# Mutating a minibinder against an SDR family oxidoreductase

The surface that the binder covers on this SDR family oxidoreductase is built mainly from loops and helices, and it mixes nonpolar side chains, charged groups and exposed backbone. The 64-residue minibinder meets it with two helices and the loop between them.

Target sequence: MGTLEGRLALVTGASRGIGEHCARSLAQQGARVALAARSEEDLNRVAQTLPNDPVTIVADLALQGAGSELANAAVEALGGIDILVNNAGVSEIKGQDEMVMRLNYHAPLETTKALMRQMAERGNGSVIHMSSVAGVTGVAELPTYGATKAALDSLTRSQAAQFGKYGVRVNGVAPGLIITEMWEEGRKTPGLADGLSDHIALGRWGEPDEIGSVVAFLASDAAAYITGQTIVVDGGFHAVTAWGDYV

Starting binder sequence: SRRIRRVLRKIPLVDFMYQANGDVDDDEDADDNENTLEGLRKNLKKQYKELIKEFIEIQEEEKQ

The two are predicted to dock like this:
Amino acid sequence: MGTLEGRLALVTGASRGIGEHCARSLAQQGARVALAARSEEDLNRVAQTLPNDPVTIVADLALQGAGSELANAAVEALGGIDILVNNAGVSEIKGQDEMVMRLNYHAPLETTKALMRQMAERGNGSVIHMSSVAGVTGVAELPTYGATKAALDSLTRSQAAQFGKYGVRVNGVAPGLIITEMWEEGRKTPGLADGLSDHIALGRWGEPDEIGSVVAFLASDAAAYITGQTIVVDGGFHAVTAWGDYV
Amino acid sequence: SRRIRRVLRKIPLVDFMYQANGDVDDDEDADDNENTLEGLRKNLKKQYKELIKEFIEIQEEEKQ
Repeated sequence: MGTLEGRLALVTGASRGIGEHCARSLAQQGARVALAARSEEDLNRVAQTLPNDPVTIVADLALQGAGSELANAAVEALGGIDILVNNAGVSEIKGQDEMVMRLNYHAPLETTKALMRQMAERGNGSVIHMSSVAGVTGVAELPTYGATKAALDSLTRSQAAQFGKYGVRVNGVAPGLIITEMWEEGRKTPGLADGLSDHIALGRWGEPDEIGSVVAFLASDAAAYITGQTIVVDGGFHAVTAWGDYV
Repeated sequence: SRRIRRVLRKIPLVDFMYQANGDVDDDEDADDNENTLEGLRKNLKKQYKELIKEFIEIQEEEKQ
């Protein structure tokens, strides 16, 4: 019996990577999941791997108002939404700061605002904003990306304050270095893997389902007193000083 | 070595950026232009492969 039995979830950016694994973790705990992304083909591939009769919704969150339209479609398809995972986003795009802000901040804001009334009326809700370690530490190559994630961390606190009295919790997850399919080439390269994890206290990169499990926890009643928090899940990358680097 | 440390700094950054673009389509017909949404993933894959190749080359040179 899963911890999320009977729950209804919307996951954005669900067609691969961290979002796919968030959707899988929620479904494995009993939630029925609406999967949102741009690629119908990739969404169908992911849906075929999930239990509990998932639905797919094609959405381009770069379009103004698409977050509201997505939220409405998800409620129509599932009958309501108890869990929202705002994972869709994009890294730094040179010369495209407004697009990065659109996708990483405005789209999650639109989607969340569109769902908040029905979550408050149901007296239950868990919103998880996918943040990043780049929003809590400086990365020279990612100034706009980092700013958007810091903005989400602030939004997390404000929305928690605004909607806590209605039983709606709002939290964030800030991943560190997480394995992608691209990592397989690096893993196979002799001598490379050792050097790529030197600054991570746990000595390894994270797996996508290690993010998914935290999302499922935050969505569950085990996290009932947790709201307004952005939880860094990075194997100690950001919080632990690598004293060896000073020598 | 200094050369290997430079490459080892860049590889995780490229992978981290790729991680952040999980919902961007793989468009094999798109340009590899890092300045567009459509070309970003393709460009990051290309950069990663070039960095891996560079790492291997430096490693072989320094063995000798």

All structures here are predicted, and every statement about binding is inferred from them, not measured. Each design is compared with its parent, the best design up to that point.

## 1. Leu8 to Ser and Asn35 to His

Mutating Leu8 to Ser and Asn35 to His is predicted to be strongly deleterious. In the parent, Leu8 of the first helix rests against target Gly195, and Asn35 of the loop lies against target Lys94. The mutant cannot be placed reliably on the target, so its contacts are unknown. Losing leucine's nonpolar surface may be costly, but either mutation could be responsible. The starting design remains the parent.

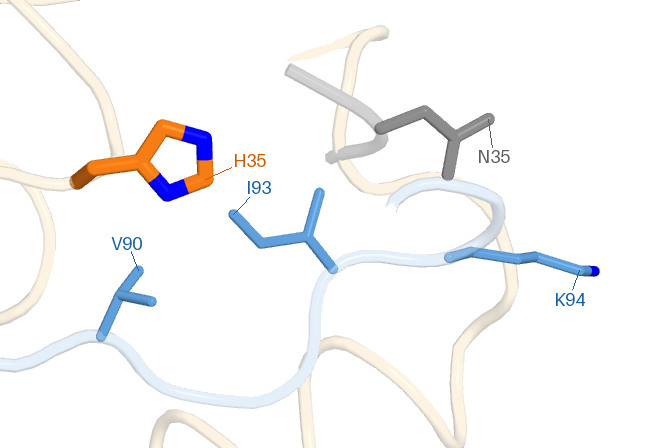
Asn35 to His is overlaid on the parent's pose, with the old side chain gray, the new one orange, and target Val90, Ile93 and Lys94 blue. The close-ups each come from a single predicted structure, whose polar contacts are dashed; a bond that most other predictions lack is treated as absent in the text.

## 2. Leu13 to Tyr

Leu13 to Tyr, in the first helix, is computed to be unfavorable. Leucine contacts target Glu141, and the larger tyrosine reaches target Val139 as well. Elsewhere some contacts appear, while binder Ile11 loses target Leu192. These changes do not clearly explain the result, and the mutation is dropped.

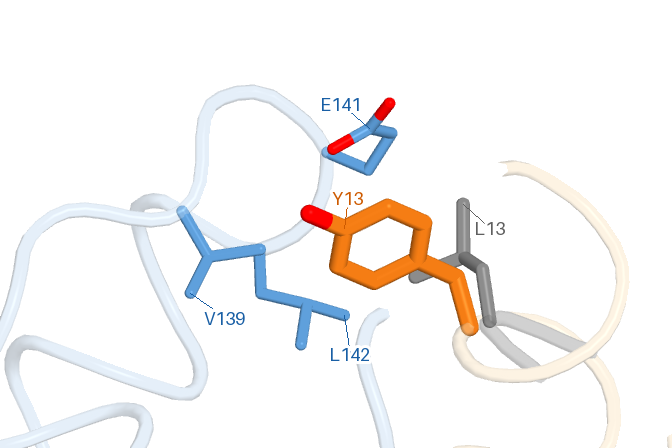
Leu13 to Tyr is shown with target Val139, Glu141 and Leu142.

## 3. Asp15 to Leu

Changing Asp15 to Leu in the first helix is predicted to be beneficial. Aspartate hydrogen-bonds to target Thr180, but it also lies against the largely nonpolar target Met182 and Trp205. Leucine gives up the hydrogen bond, keeps both neighbors and adds target Trp183.

Shielding a carboxylate from water is costly, so this patch probably suits a hydrocarbon side chain better. This design becomes the parent.

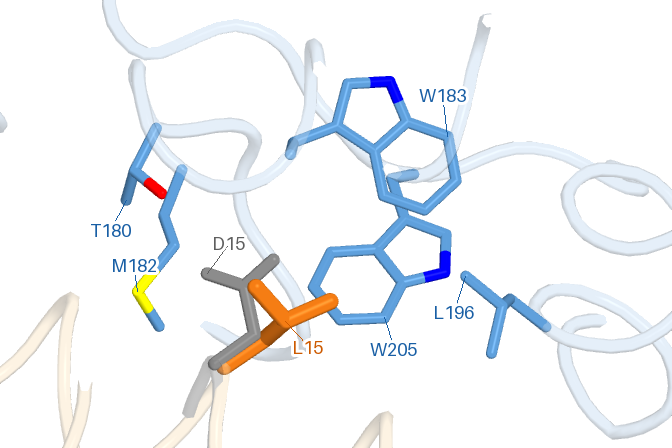
Asp15 to Leu is shown with target Thr180, Met182, Trp183, Leu196 and Trp205.

## 4. Leu8 to Tyr

Leu8 to Tyr is predicted to be neutral. Tyrosine keeps the contact with target Gly195, adds target Leu192 and Leu196, and hydrogen-bonds to the target backbone at Gly191 and Leu192. Interface hydrogen bonds replace bonds to water, which may be why the richer contacts bring no net gain. Leu8 stays.

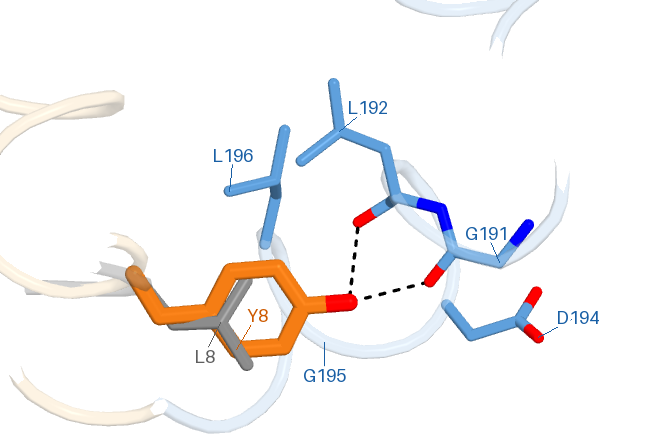
Leu8 to Tyr appears beside target Gly191, Leu192, Asp194, Gly195 and Leu196.

## 5. Tyr18 to Lys

The first-helix mutation Tyr18 to Lys is computed to be unfavorable. Tyrosine lies across target Thr180, Glu181 and Met182 and hydrogen-bonds to that glutamate. Lysine retains only the methionine contact and brings a positive charge near target Arg16. Lost packing, the lost hydrogen bond and repulsion plausibly all contribute, and the parent keeps Tyr18.

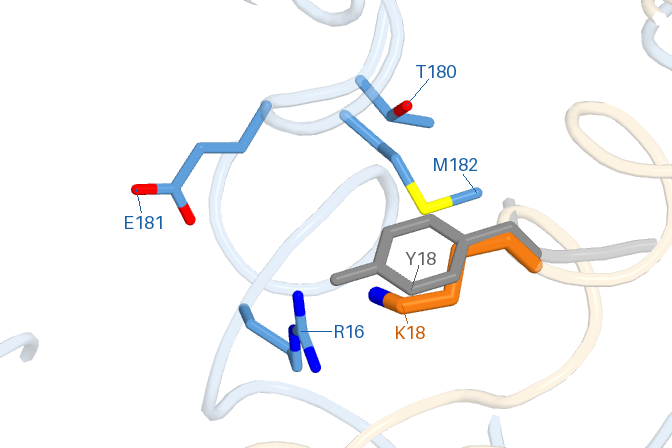
Tyr18 to Lys is shown with target Arg16, Thr180, Glu181 and Met182.

## 6. Arg41 to Glu

Reversing a charge in the second helix, Arg41 to Glu, is predicted to be neutral. Arginine forms a salt bridge with target Glu181 but sits against the like-charged target Arg16. Glutamate forms its bridge with target Arg16 instead. With both signs of charge nearby, the mutation seems simply to exchange partners. It is not carried forward.

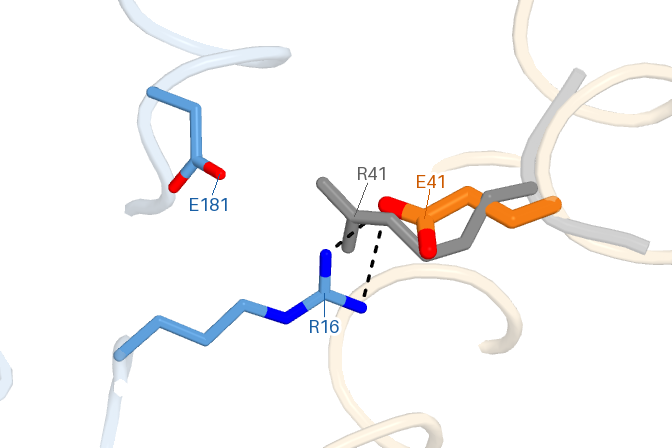
Arg41 to Glu is shown with target Arg16 and Glu181.

## 7. Ala20 to Ser

Near the end of the first helix, Ala20 to Ser is computed to be neutral. Both side chains fit against target Ser91 and Tyr145, and serine adds a hydrogen bond to the tyrosine. That bond may only repay the cost of taking the hydroxyl out of water. Ala20 is retained.

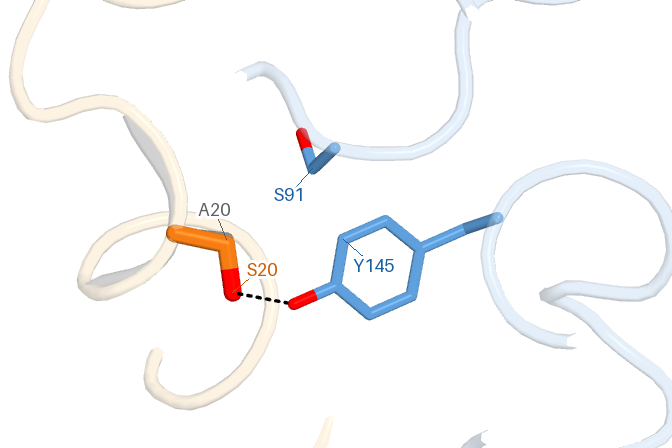
Ala20 to Ser appears beside target Ser91 and Tyr145.

## 8. Asn21 to Thr and Arg41 to Lys

Together, Asn21 to Thr and Arg41 to Lys are predicted to be neutral. At the end of the first helix, threonine preserves asparagine's contact with target Val90 and its hydrogen bond to the backbone of target Ser91, but loses the bond to that serine's side chain. Binder Lys41 stays near target Arg16 and lacks the salt bridge to target Glu181. The lost interactions may be dispensable or offset by shifts elsewhere. Neither mutation is kept.

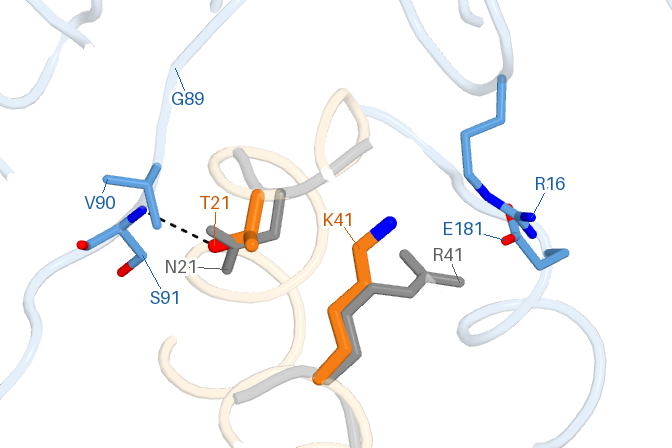
Asn21 to Thr and Arg41 to Lys are shown with target Arg16, Gly89, Val90, Ser91 and Glu181.

## 9. Leu15 to Phe and Ala20 to Leu

Combining Leu15 to Phe with Ala20 to Leu is computed to be strongly unfavorable. Phenylalanine keeps the neighbors of Leu15 and adds target Ile179, while the new Leu20 still meets target Ser91 and Tyr145. Between them, however, binder Phe16 loses target Val133, Ala134 and Gly176.

The extra bulk may prevent the first helix from seating properly, although the effect cannot be assigned to either mutation alone. Both are discarded.

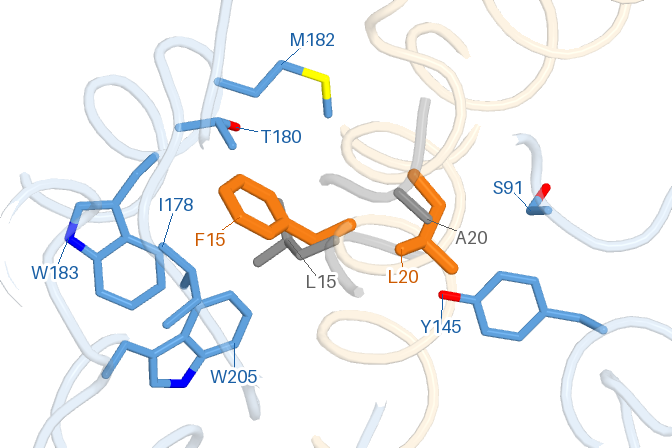
Leu15 to Phe and Ala20 to Leu are shown with target Ser91, Tyr145, Ile178, Thr180, Met182, Trp183 and Trp205.

## 10. Asp25 to Pro

In the binder's loop, Asp25 to Pro is predicted to be neutral. Aspartate forms a salt bridge with target Arg38, whereas proline only grazes target Arg16, Arg38, Ser39 and Asp42. Binder Glu38 takes over the bridge to target Arg38, which may compensate. The parent is unchanged.

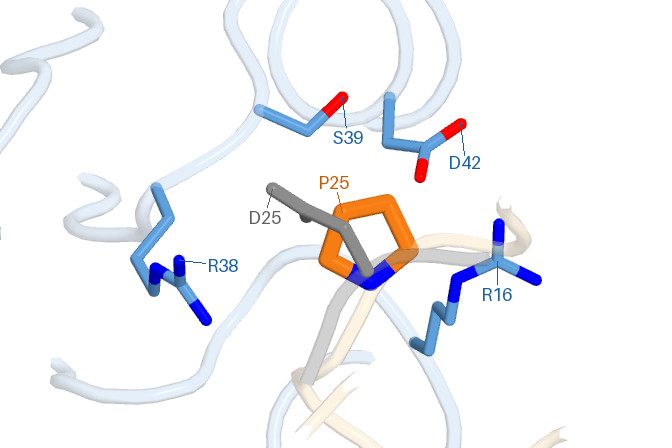
Asp25 to Pro appears with target Arg16, Arg38, Ser39 and Asp42.

## 11. Leu37 to Pro

Leu37 to Pro, at the start of the second helix, is computed to be favorable. In the parent, leucine contacts target Ile93, while proline nestles among target Val90, Ile93 and Met99. Nearby, binder Asn35 gains a hydrogen bond to the backbone of target Lys94, and binder Glu38 pairs with target Arg38.

Proline disrupts the middle of a helix but suits its first turn, where the missing amide hydrogen is not needed. It may steady this junction while fitting the nonpolar patch. The design becomes the new parent.

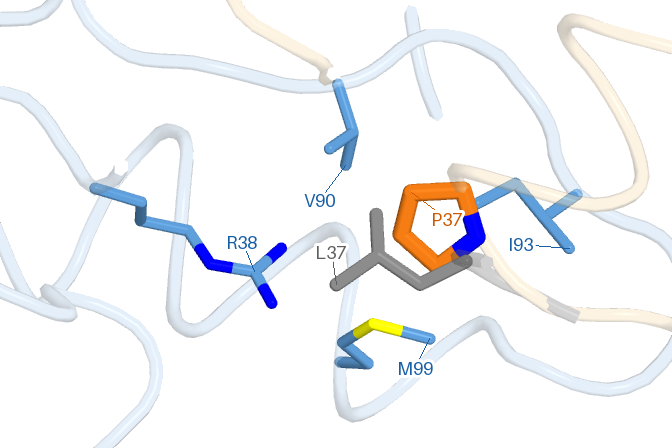
Leu37 to Pro is shown with target Arg38, Val90, Ile93 and Met99.

## 12. Asp23 to Asn

The loop mutation Asp23 to Asn is predicted to be neutral. Both residues touch target Gly13, and asparagine adds a hydrogen bond to the backbone of target Gly89. Their shared shape may matter more here than charge or the extra bond. Asp23 stays.

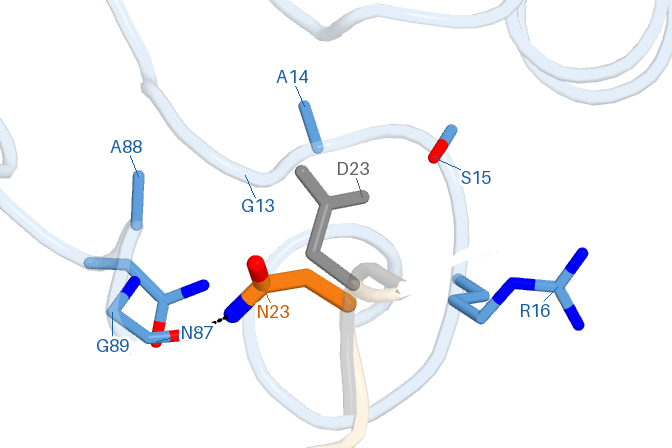
Asp23 to Asn is shown with target Gly13, Ala14, Ser15, Arg16, Asn87, Ala88 and Gly89.

## 13. Lys45 to Ile

Changing Lys45 to Ile in the second helix is computed to be neutral. Either side chain leans on target Met182, suggesting that lysine's hydrocarbon stem already supplies what isoleucine offers. The mutation is not adopted.

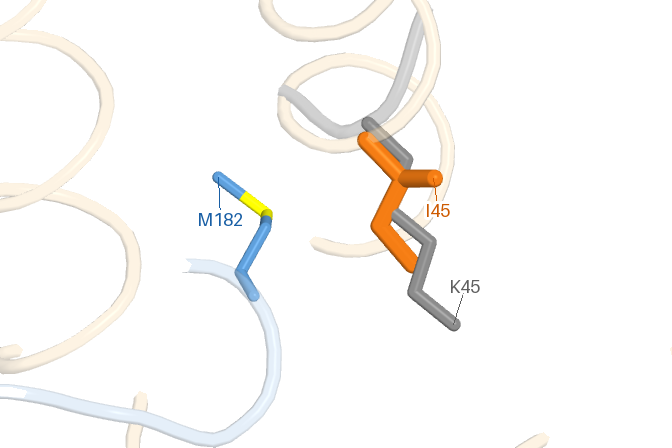
Lys45 to Ile appears beside target Met182.

## 14. Pro12 to Trp and Asp25 to Pro

The pair Pro12 to Trp and Asp25 to Pro is predicted to be beneficial. In the first helix, Pro12 contacts target Leu196 and Trp205, whereas the broad tryptophan ring spans target Val139, Leu177 and Trp205. In the loop, this parent's Asp25 sits near the like-charged target Asp42, and proline removes that charge and contacts target Ser39.

Asp25 to Pro alone is neutral in design 10, which hints that tryptophan supplies the gain. That comparison uses a different parent, however, in which Asp25 has a salt bridge, so relief of repulsion may also contribute here. Both mutations are carried forward.

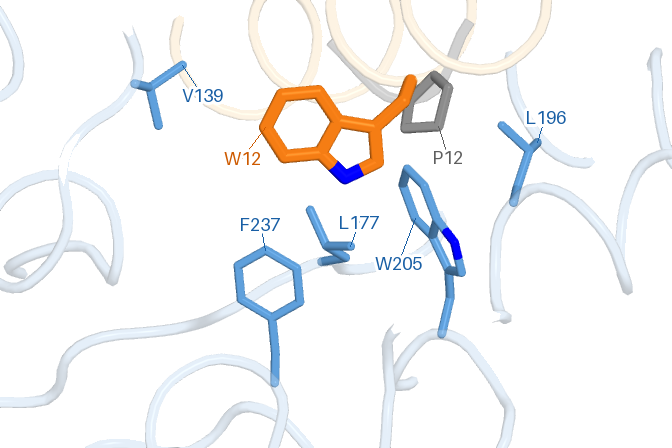
Pro12 to Trp is shown with target Val139, Leu177, Leu196, Trp205 and Phe237.

## 15. Leu8 to Ile

Leu8 to Ile is computed to be neutral. In this background both isomers contact target Gly195 and Leu196. Taken with the tyrosine result, this suggests that the position accepts sizable side chains of several shapes. The parent keeps Leu8.

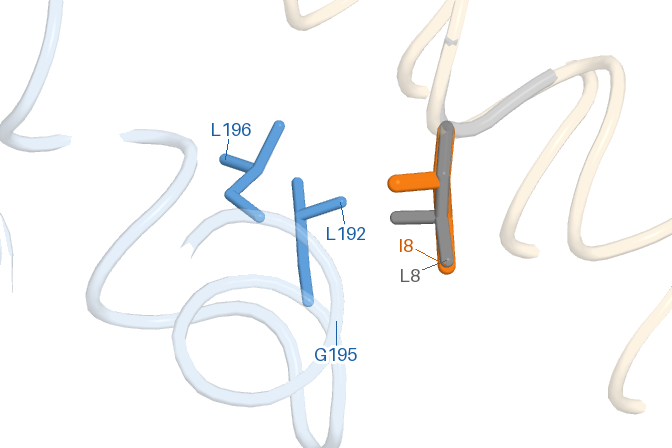
Leu8 to Ile appears with target Leu192, Gly195 and Leu196.

## What this target wants from a binder

The best design overall is design 14, which carries Pro12 to Trp, Asp15 to Leu, Asp25 to Pro and Leu37 to Pro. It is computed to be far more favorable than the start, and its interface is modelled with confidence.

Final binder sequence: SRRIRRVLRKIWLVLFMYQANGDVPDDEDADDNENTPEGLRKNLKKQYKELIKEFIEIQEEEKQ

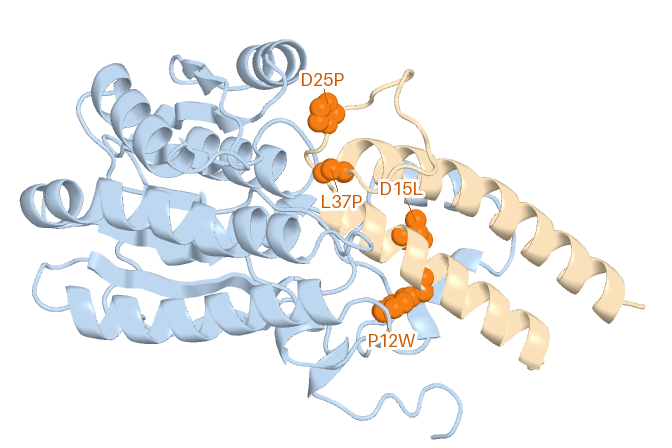
The final complex shows the target in pale blue and the binder in pale orange, with side chains that differ from the start as orange spheres.

The predictions favor a nonpolar face on the binder's first helix. Trp12 and Leu15 share target Trp205, while Phe16 lies against target Val133, Ala134, Leu142 and Leu177. Further along, binder Tyr18 combines ring packing with a hydrogen bond to target Glu181, and binder Gln19 and Asn21 bond to the target backbone. Phe16 and Gln19 are never mutated, so their importance is inferred from contacts alone.

On the second helix, the predictions favor Pro37 against target Val90, Ile93 and Met99. Binder positions 8, 23, 41 and 45 tolerate some substitution, and an added hydrogen bond at position 8, 20 or 23 brings no predicted gain.

The models argue against aspartate at binder position 15, lysine at 18 and tyrosine at 13. They argue most strongly against enlarging positions 15 and 20 together, and against pairing serine at 8 with histidine at 35. Overall, they favor side chains that fit the target's nonpolar patches without crowding them.